# Mutations in an antibody Fv directed at ribosomal protein uS8

The target is small ribosomal subunit protein uS8 from the Patescibacteria group: MTDPISDMIIRIKNAAMAGNDVVSMPQSKIKVAIADKLKQRGVVSDIASRGKNVGKTLELTLARDEKGTYKFIDVRRVSKPGCRVYFSAHDIRPIMGGTGTLLISTPKGILFGHEARQEGVGGEPLFEIW

The starting Fv, numbered sequentially along each chain, is: VH: QVQLVESGGGLVKPGGSLRLSCVSSGFNLLISGMSWVRQAPGGGLEWVANIVDPDDDGYYVDSVKGRFTSSRDNTKNSLFLQLNSLRAEDTGIYYCTRQYLTEDNWGQGTLVTVSS VL: DVVLTQSPLSLPVILGQPASISCRSSQSLLNSAGITNLNWFQQRPGQSPRRLIYKVSNRDSGVPERFSGSGSGTDFTLEISRVEAEDVGIYYCMQERGFYWTFGQGTKVEIK

Here is the predicted structure of the unmutated complex.
Amino acid sequence: MTDPISDMIIRIKNAAMAGNDVVSMPQSKIKVAIADKLKQRGVVSDIASRGKNVGKTLELTLARDEKGTYKFIDVRRVSKPGCRVYFSAHDIRPIMGGTGTLLISTPKGILFGHEARQEGVGGEPLFEIW
Amino acid sequence: QVQLVESGGGLVKPGGSLRLSCVSSGFNLLISGMSWVRQAPGGGLEWVANIVDPDDDGYYVDSVKGRFTSSRDNTKNSLFLQLNSLRAEDTGIYYCTRQYLTEDNWGQGTLVTVSS
Amino acid sequence: DVVLTQSPLSLPVILGQPASISCRSSQSLLNSAGITNLNWFQQRPGQSPRRLIYKVSNRDSGVPERFSGSGSGTDFTLEISRVEAEDVGIYYCMQERGFYWTFGQGTKVEIK
């Protein structure tokens, strides 16, 4: 696995397409951090860790609205291991007219695009979700 | 309610190693940017490192690159700084800090002394 | 590399009088988003640093109004309108650029 963030995104997209609310993947620190941000956004309703010590499984429960619709349409990977990208605070723009968001790794941690703009920091854009 | 508490300082000979700890509470360490700042005896503040991504080492001042590395243990709400190949010039009080527009958090520091 | 130079390095003051500290940057601190991440910190004797001012002129919560910051580009100033005994300590300017920080050398404020 050469891009664990892409793998996570693909698993989330595939689960949503199949109507499966629970998404499982091998746990890692970056995936838990991303999951926490997705929960803050309302895309994920619950996060659980299964197993012991080595080889833990991360389980995400995808959130639905009252009509049963998932809280996102699509996800797009931005910076990849083979093609790293840096955004300045200026480069951060609204996603899908403001209905989406960017997740970006910055000197101040993993932030949403609007948080990075407020802090005046740039960083490595991970992915966009809308 | 945010707290940062450093520990792990001590007396060590040149070329030795120490592992500093920063135990945190009141915020989500996993998604937060954390920094290390040191202060030599009678001297000013010097930025040491910005630790931004759980999976990456972070960014370091040139004088410590390749000698200092950081890591996190989220189950202990702890940030670590591994100090290797220590030199006399690394002597000082080491602070962990968290700097946001609405958040200015510092620990009380831990003293590192590098001397024969 | 950004270098911050503070002036003066030692500032003896009289209680109730104004004090002014200068910070000069070797490069403009205005980023492409129109933001200047220049901060001021206070370190009282025996204490950890405390931020007073962020983004040039914004006072942190709980910082007295006698502290003010100003400046642009390469030249910045911290002013204390009426020095009080609790203001004794060392003051630092600090900049954030990309993933790197720089501190000034510090200015020691002490009562005459």

All structures and binding changes described here are computational predictions, unconfirmed by measurement.

## Heavy I31T/D55W

With heavy I31T/D55W in place, predicted binding falls sharply. In the starting design, heavy I31 in CDR-H1 rests against target A33 and K37 and shares a backbone hydrogen bond with target I110, while heavy D55 in CDR-H2 lies against target I30. The variant has no reliable pose, and neither mutation can be blamed alone. The start remains the working design.

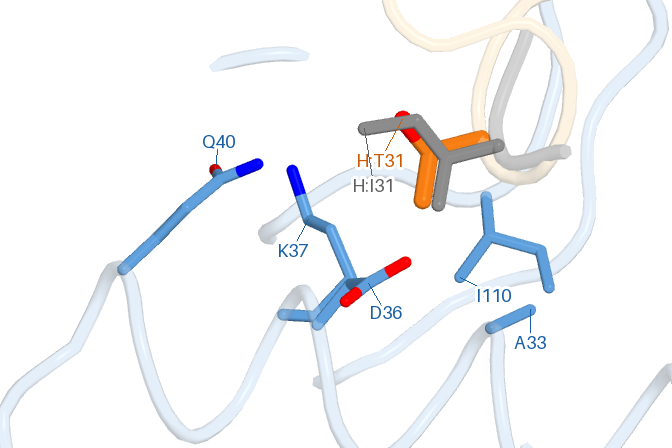
Heavy I31T is overlaid on the earlier pose, with the old side chain gray, the new one orange, and target residues including A33, K37 and I110 blue. Dashes in these pictures mark polar contacts in a single prediction; only those that persist from model to model count as bonds in the text.

## Heavy D55K

As long as heavy D55K is included, the binder is expected to fall far short of the working design. Aspartate contacts target I30, whereas the lysine variant cannot be placed with confidence. Charge reversal near target K29 is a plausible cause.

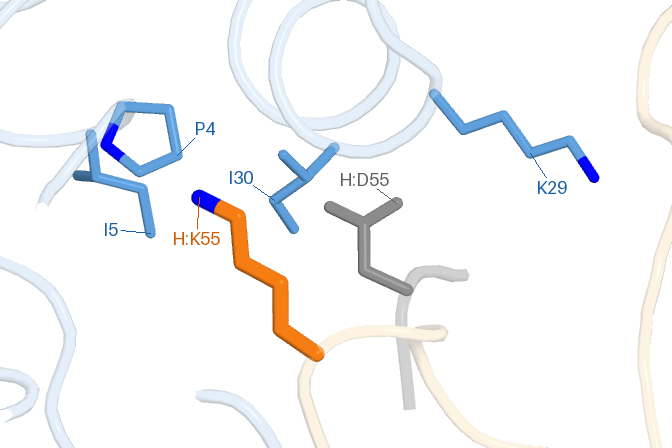
Heavy D55K is overlaid on the earlier pose beside target K29 and I30.

## Heavy S32A

The heavy S32A variant is predicted to be a much weaker binder than the working design. The serine only grazes target K108 and G109, and the variant's pose is uncertain, so contacts do not explain the loss. The hydroxyl may help shape CDR-H1.

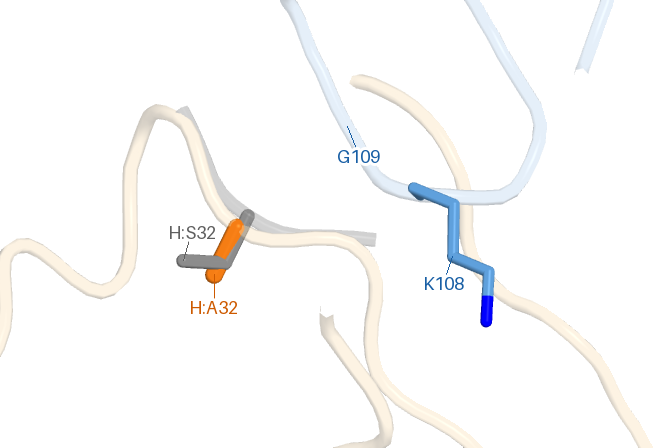
Heavy S32A is shown with target K108 and G109.

## Light N37L

With light N37L in place, predicted binding rises, and the mutation joins the working design. The CDR-L1 asparagine hydrogen-bonds to the backbone of target G120, whereas leucine merely brushes target E119, G120 and V121. Light K55 also loses its bond to the target Q118 backbone. These losses leave the gain unexplained, though leucine may cost less to shield from water.

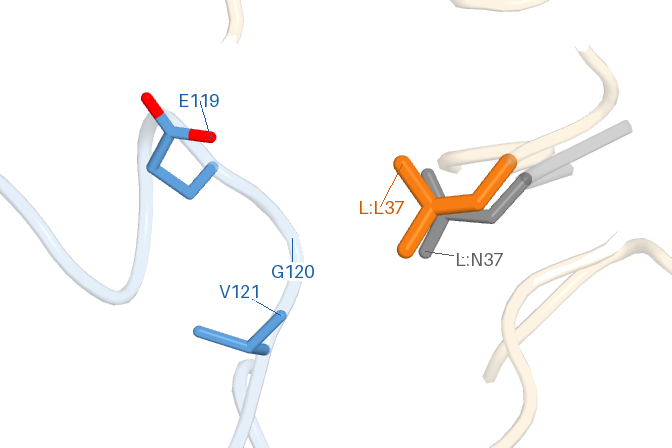
Light N37L is shown with target E119, G120 and V121.

## Heavy I31M/Y100K

Carrying heavy I31M/Y100K, the binder is expected to underperform the working design badly. The pair replaces both the isoleucine against target A33 and K37 and the CDR-H3 tyrosine that lies along target K108 and E119. No dependable pose emerges. Flexible chains may fit less well than branched and aromatic ones, but the two effects cannot be separated.

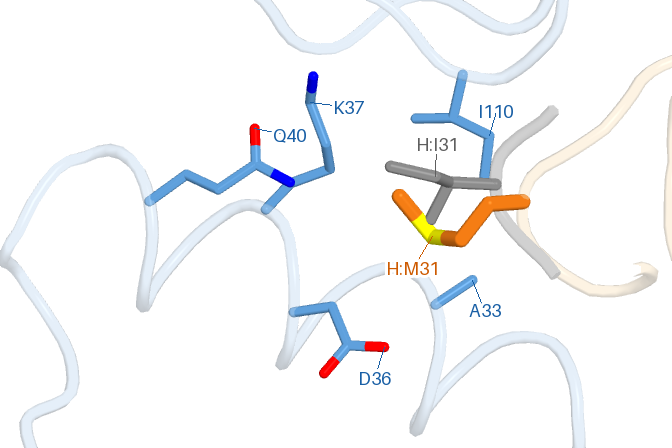
Heavy I31M is shown with target A33, K37 and I110.

## Light A33S

Built from the working design, the light A33S variant is the weaker binder in the prediction. Serine keeps alanine's contacts with target A89 and H90 and adds a hydrogen bond to the latter's backbone. Elsewhere, the heavy Q99 backbone bonds to target K108, and heavy Y100 leaves target E119. The added bonds may not repay the cost of stripping water from a hydroxyl.

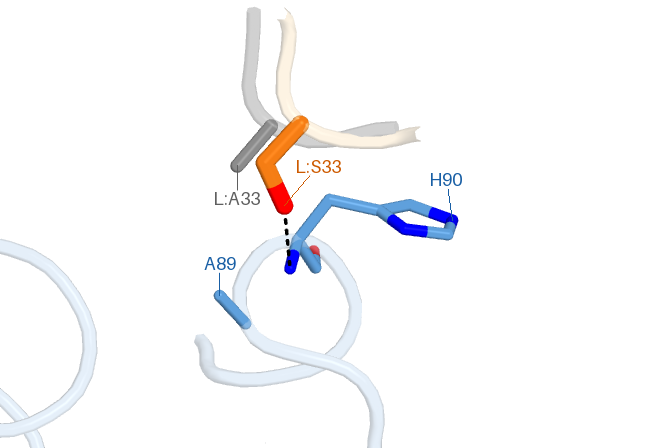
Light A33S is shown with target A89 and H90.

## Heavy D53N

With heavy D53N in place, predicted binding rises greatly, and the mutation is carried forward. Aspartate skims target I30, and asparagine adds only faint contact with target S105 and E124. The larger changes lie elsewhere. The heavy V52 backbone bonds to target S105, heavy Q99 settles against target K108, and heavy Y100 leaves that lysine to hydrogen-bond with target K37. Heavy G33 gives up its backbone bond to target K108. Removing a negative charge near target E124 may permit this rearrangement.

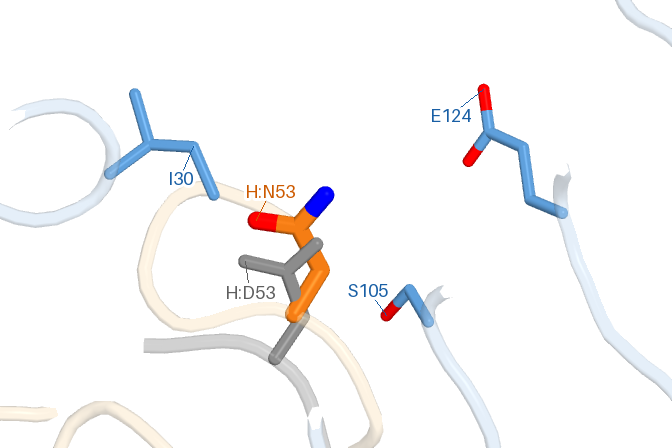
Heavy D53N is shown with target I30, S105 and E124.

## Heavy P54R/D55L

As long as heavy P54R/D55L is included, the binder is predicted to trail the working design by a wide margin. Heavy P54 nestles against target K29, I30 and I110, with heavy D55 also on target I30. The variant yields no trustworthy pose. Losing proline's rigidity or making the loop more positive near target K29 could each contribute.

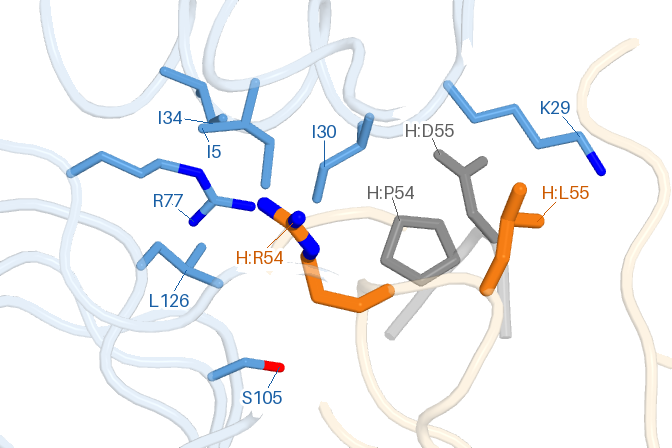
Heavy P54R/D55L is overlaid on the earlier pose near target K29, I30 and S105.

## Heavy I31H

The heavy I31H variant is computed to bind far more weakly than the working design. Isoleucine offers a nonpolar surface to target A33 and K37, while histidine leaves the complex without a reliable model. Its polar ring probably suits this helix face poorly.

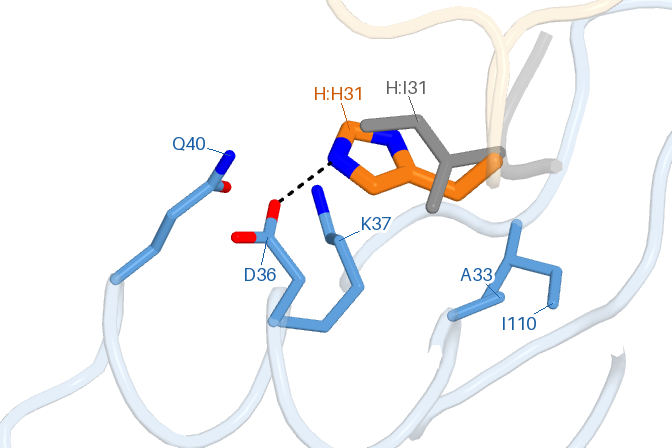
Heavy I31H is shown with target A33, K37 and I110.

## Heavy N28R

With heavy N28R in place, modelled binding drops steeply. A hydrogen bond to target D36 becomes a salt bridge, but heavy L30 loses target K29. The contacts of heavy V52 with target S105 and heavy Q99 with target K108 also disappear, as heavy G33 and Y100 return to that lysine. The longer side chain appears to undo much of the arrangement that accompanies heavy D53N.

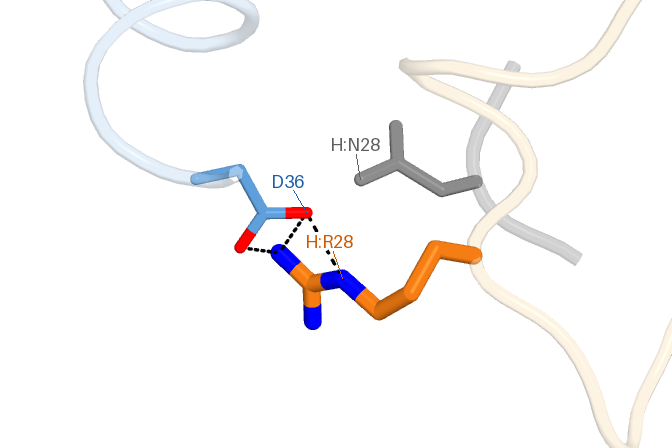
Heavy N28R is shown with target D36.

## Heavy D104E/light F99Y

Carrying heavy D104E/light F99Y, the binder is expected to outbind the working design, and both mutations are kept. Heavy position 104 makes no lasting target contact with either side chain. In CDR-L3, tyrosine retains phenylalanine's contacts with target Y86 and P107 but loses target G123. Meanwhile, heavy L101 gains packing against target E119, and light W101 against target P107. This packing may explain the improvement, which cannot be assigned to either mutation alone.

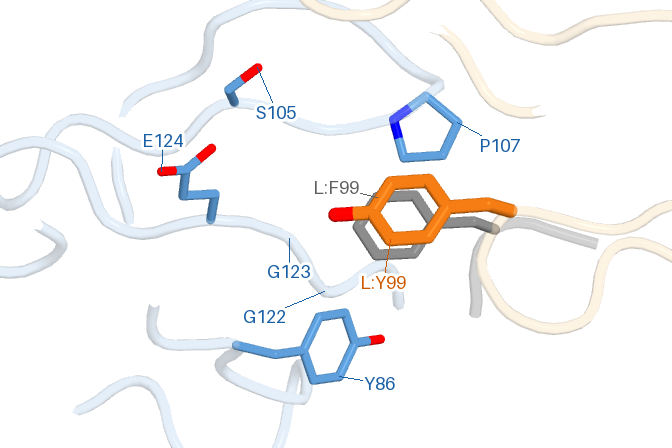
Light F99Y is shown with target Y86, P107 and G123.

## Heavy Y100R

Built from the working design, the heavy Y100R variant is predicted to be much the weaker binder. Tyrosine hydrogen-bonds to target K37 and covers target G109 and L111. Arginine instead lies along target K108 and forms a salt bridge with target E119, while CDR-H2 loses contacts with target S105, K29 and I30. The new ion pair seemingly comes at the expense of the neighboring loop's fit.

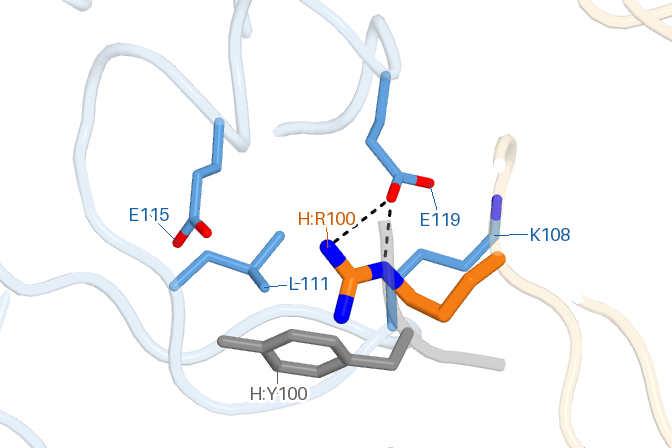
Heavy Y100R is shown near target K108 and E119, with the old binder overlaid on the new pose.

## Light N31S

With light N31S in place, predicted binding stays about level, and the working design is unchanged. Asparagine bonds to the backbone of target G120, whereas serine makes no persistent contact, suggesting that this bond contributes little.

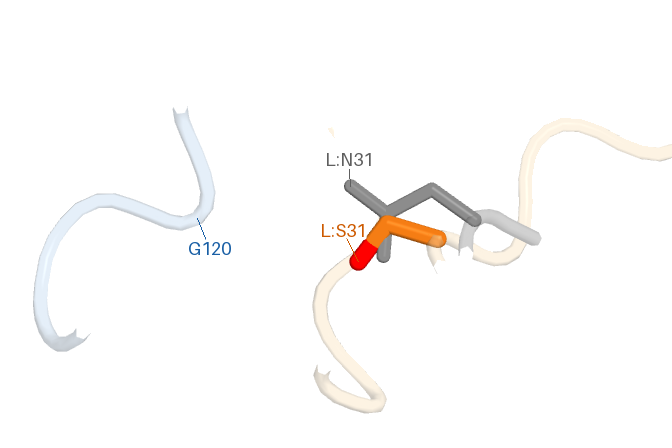
Light N31S is shown with target G120.

## Light N31L

As long as light N31L is included, the binder is expected to underperform the working design. Leucine trades the same bond for a glancing contact. Heavy V52, heavy L101 and light A33 also lose contacts with target S105, E119 and A89, respectively. Since serine is tolerated, nonpolar bulk is a likelier cause than the missing bond.

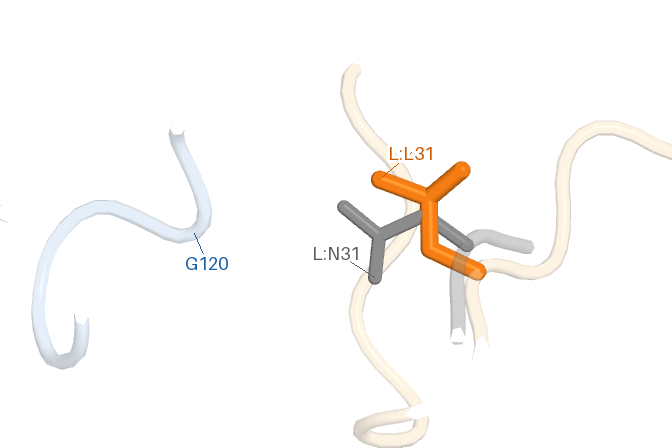
Light N31L is shown with target G120.

## Heavy I31L

The heavy I31L variant is modelled as a weaker binder than the working design. Leucine preserves isoleucine's contacts and adds packing against target I110, and heavy N53 and N74 gain contacts too. However, heavy N28 loses its bond to target D36, and heavy L30 leaves target V32 and A33. Altered branching may shift CDR-H1 along the helix.

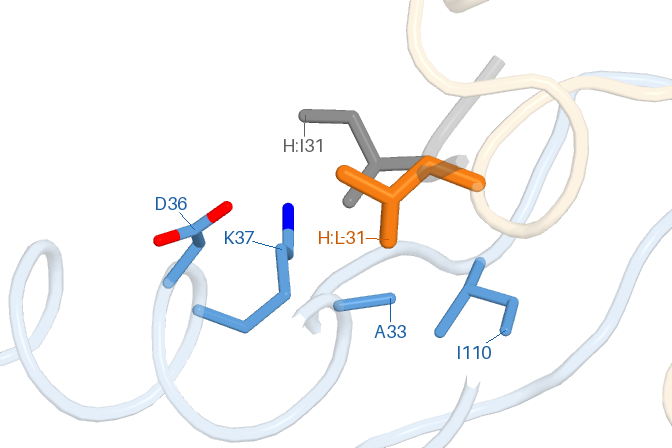
Heavy I31L is shown with target A33, D36, K37 and I110.

## The final design and what the target favors

The best design combines heavy D53N/D104E with light N37L/F99Y and is predicted to bind far better than the start, with a confidently modelled interface: VH: QVQLVESGGGLVKPGGSLRLSCVSSGFNLLISGMSWVRQAPGGGLEWVANIVNPDDDGYYVDSVKGRFTSSRDNTKNSLFLQLNSLRAEDTGIYYCTRQYLTEENWGQGTLVTVSS VL: DVVLTQSPLSLPVILGQPASISCRSSQSLLNSAGITLLNWFQQRPGQSPRRLIYKVSNRDSGVPERFSGSGSGTDFTLEISRVEAEDVGIYYCMQERGYYWTFGQGTKVEIK

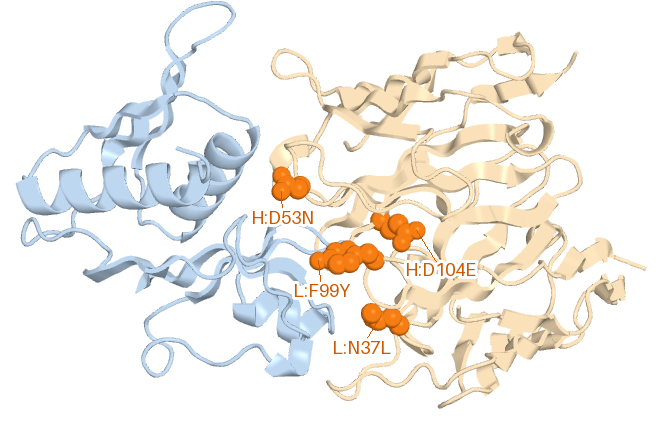
The final complex shows the target in pale blue, the binder in pale orange, and side chains that differ from the start as orange spheres.

Against the target helix spanning K29 to K37, the predictions favor a short hydrogen-bonding side chain at heavy N28 and aliphatic ones at heavy L30 and I31, with isoleucine preferred at the latter. They also favor keeping heavy S32, P54 and D55, with neutral asparagine at heavy position 53.

Around target S105 to L111, the modelled interface rests on backbone bonds from heavy I31, V52 and L101, aromatic packing from heavy Y100 and light Y99 and W101, and a salt bridge between light E96 and target K108. In CDR-L1, the predictions prefer a small polar residue at light position 31, alanine at 33 and leucine at 37.

They disfavor positive charge at heavy positions 28, 55 and 100. An added salt bridge or hydrogen bond does not by itself improve predicted binding, so each mutation is best judged by its effect across the whole interface.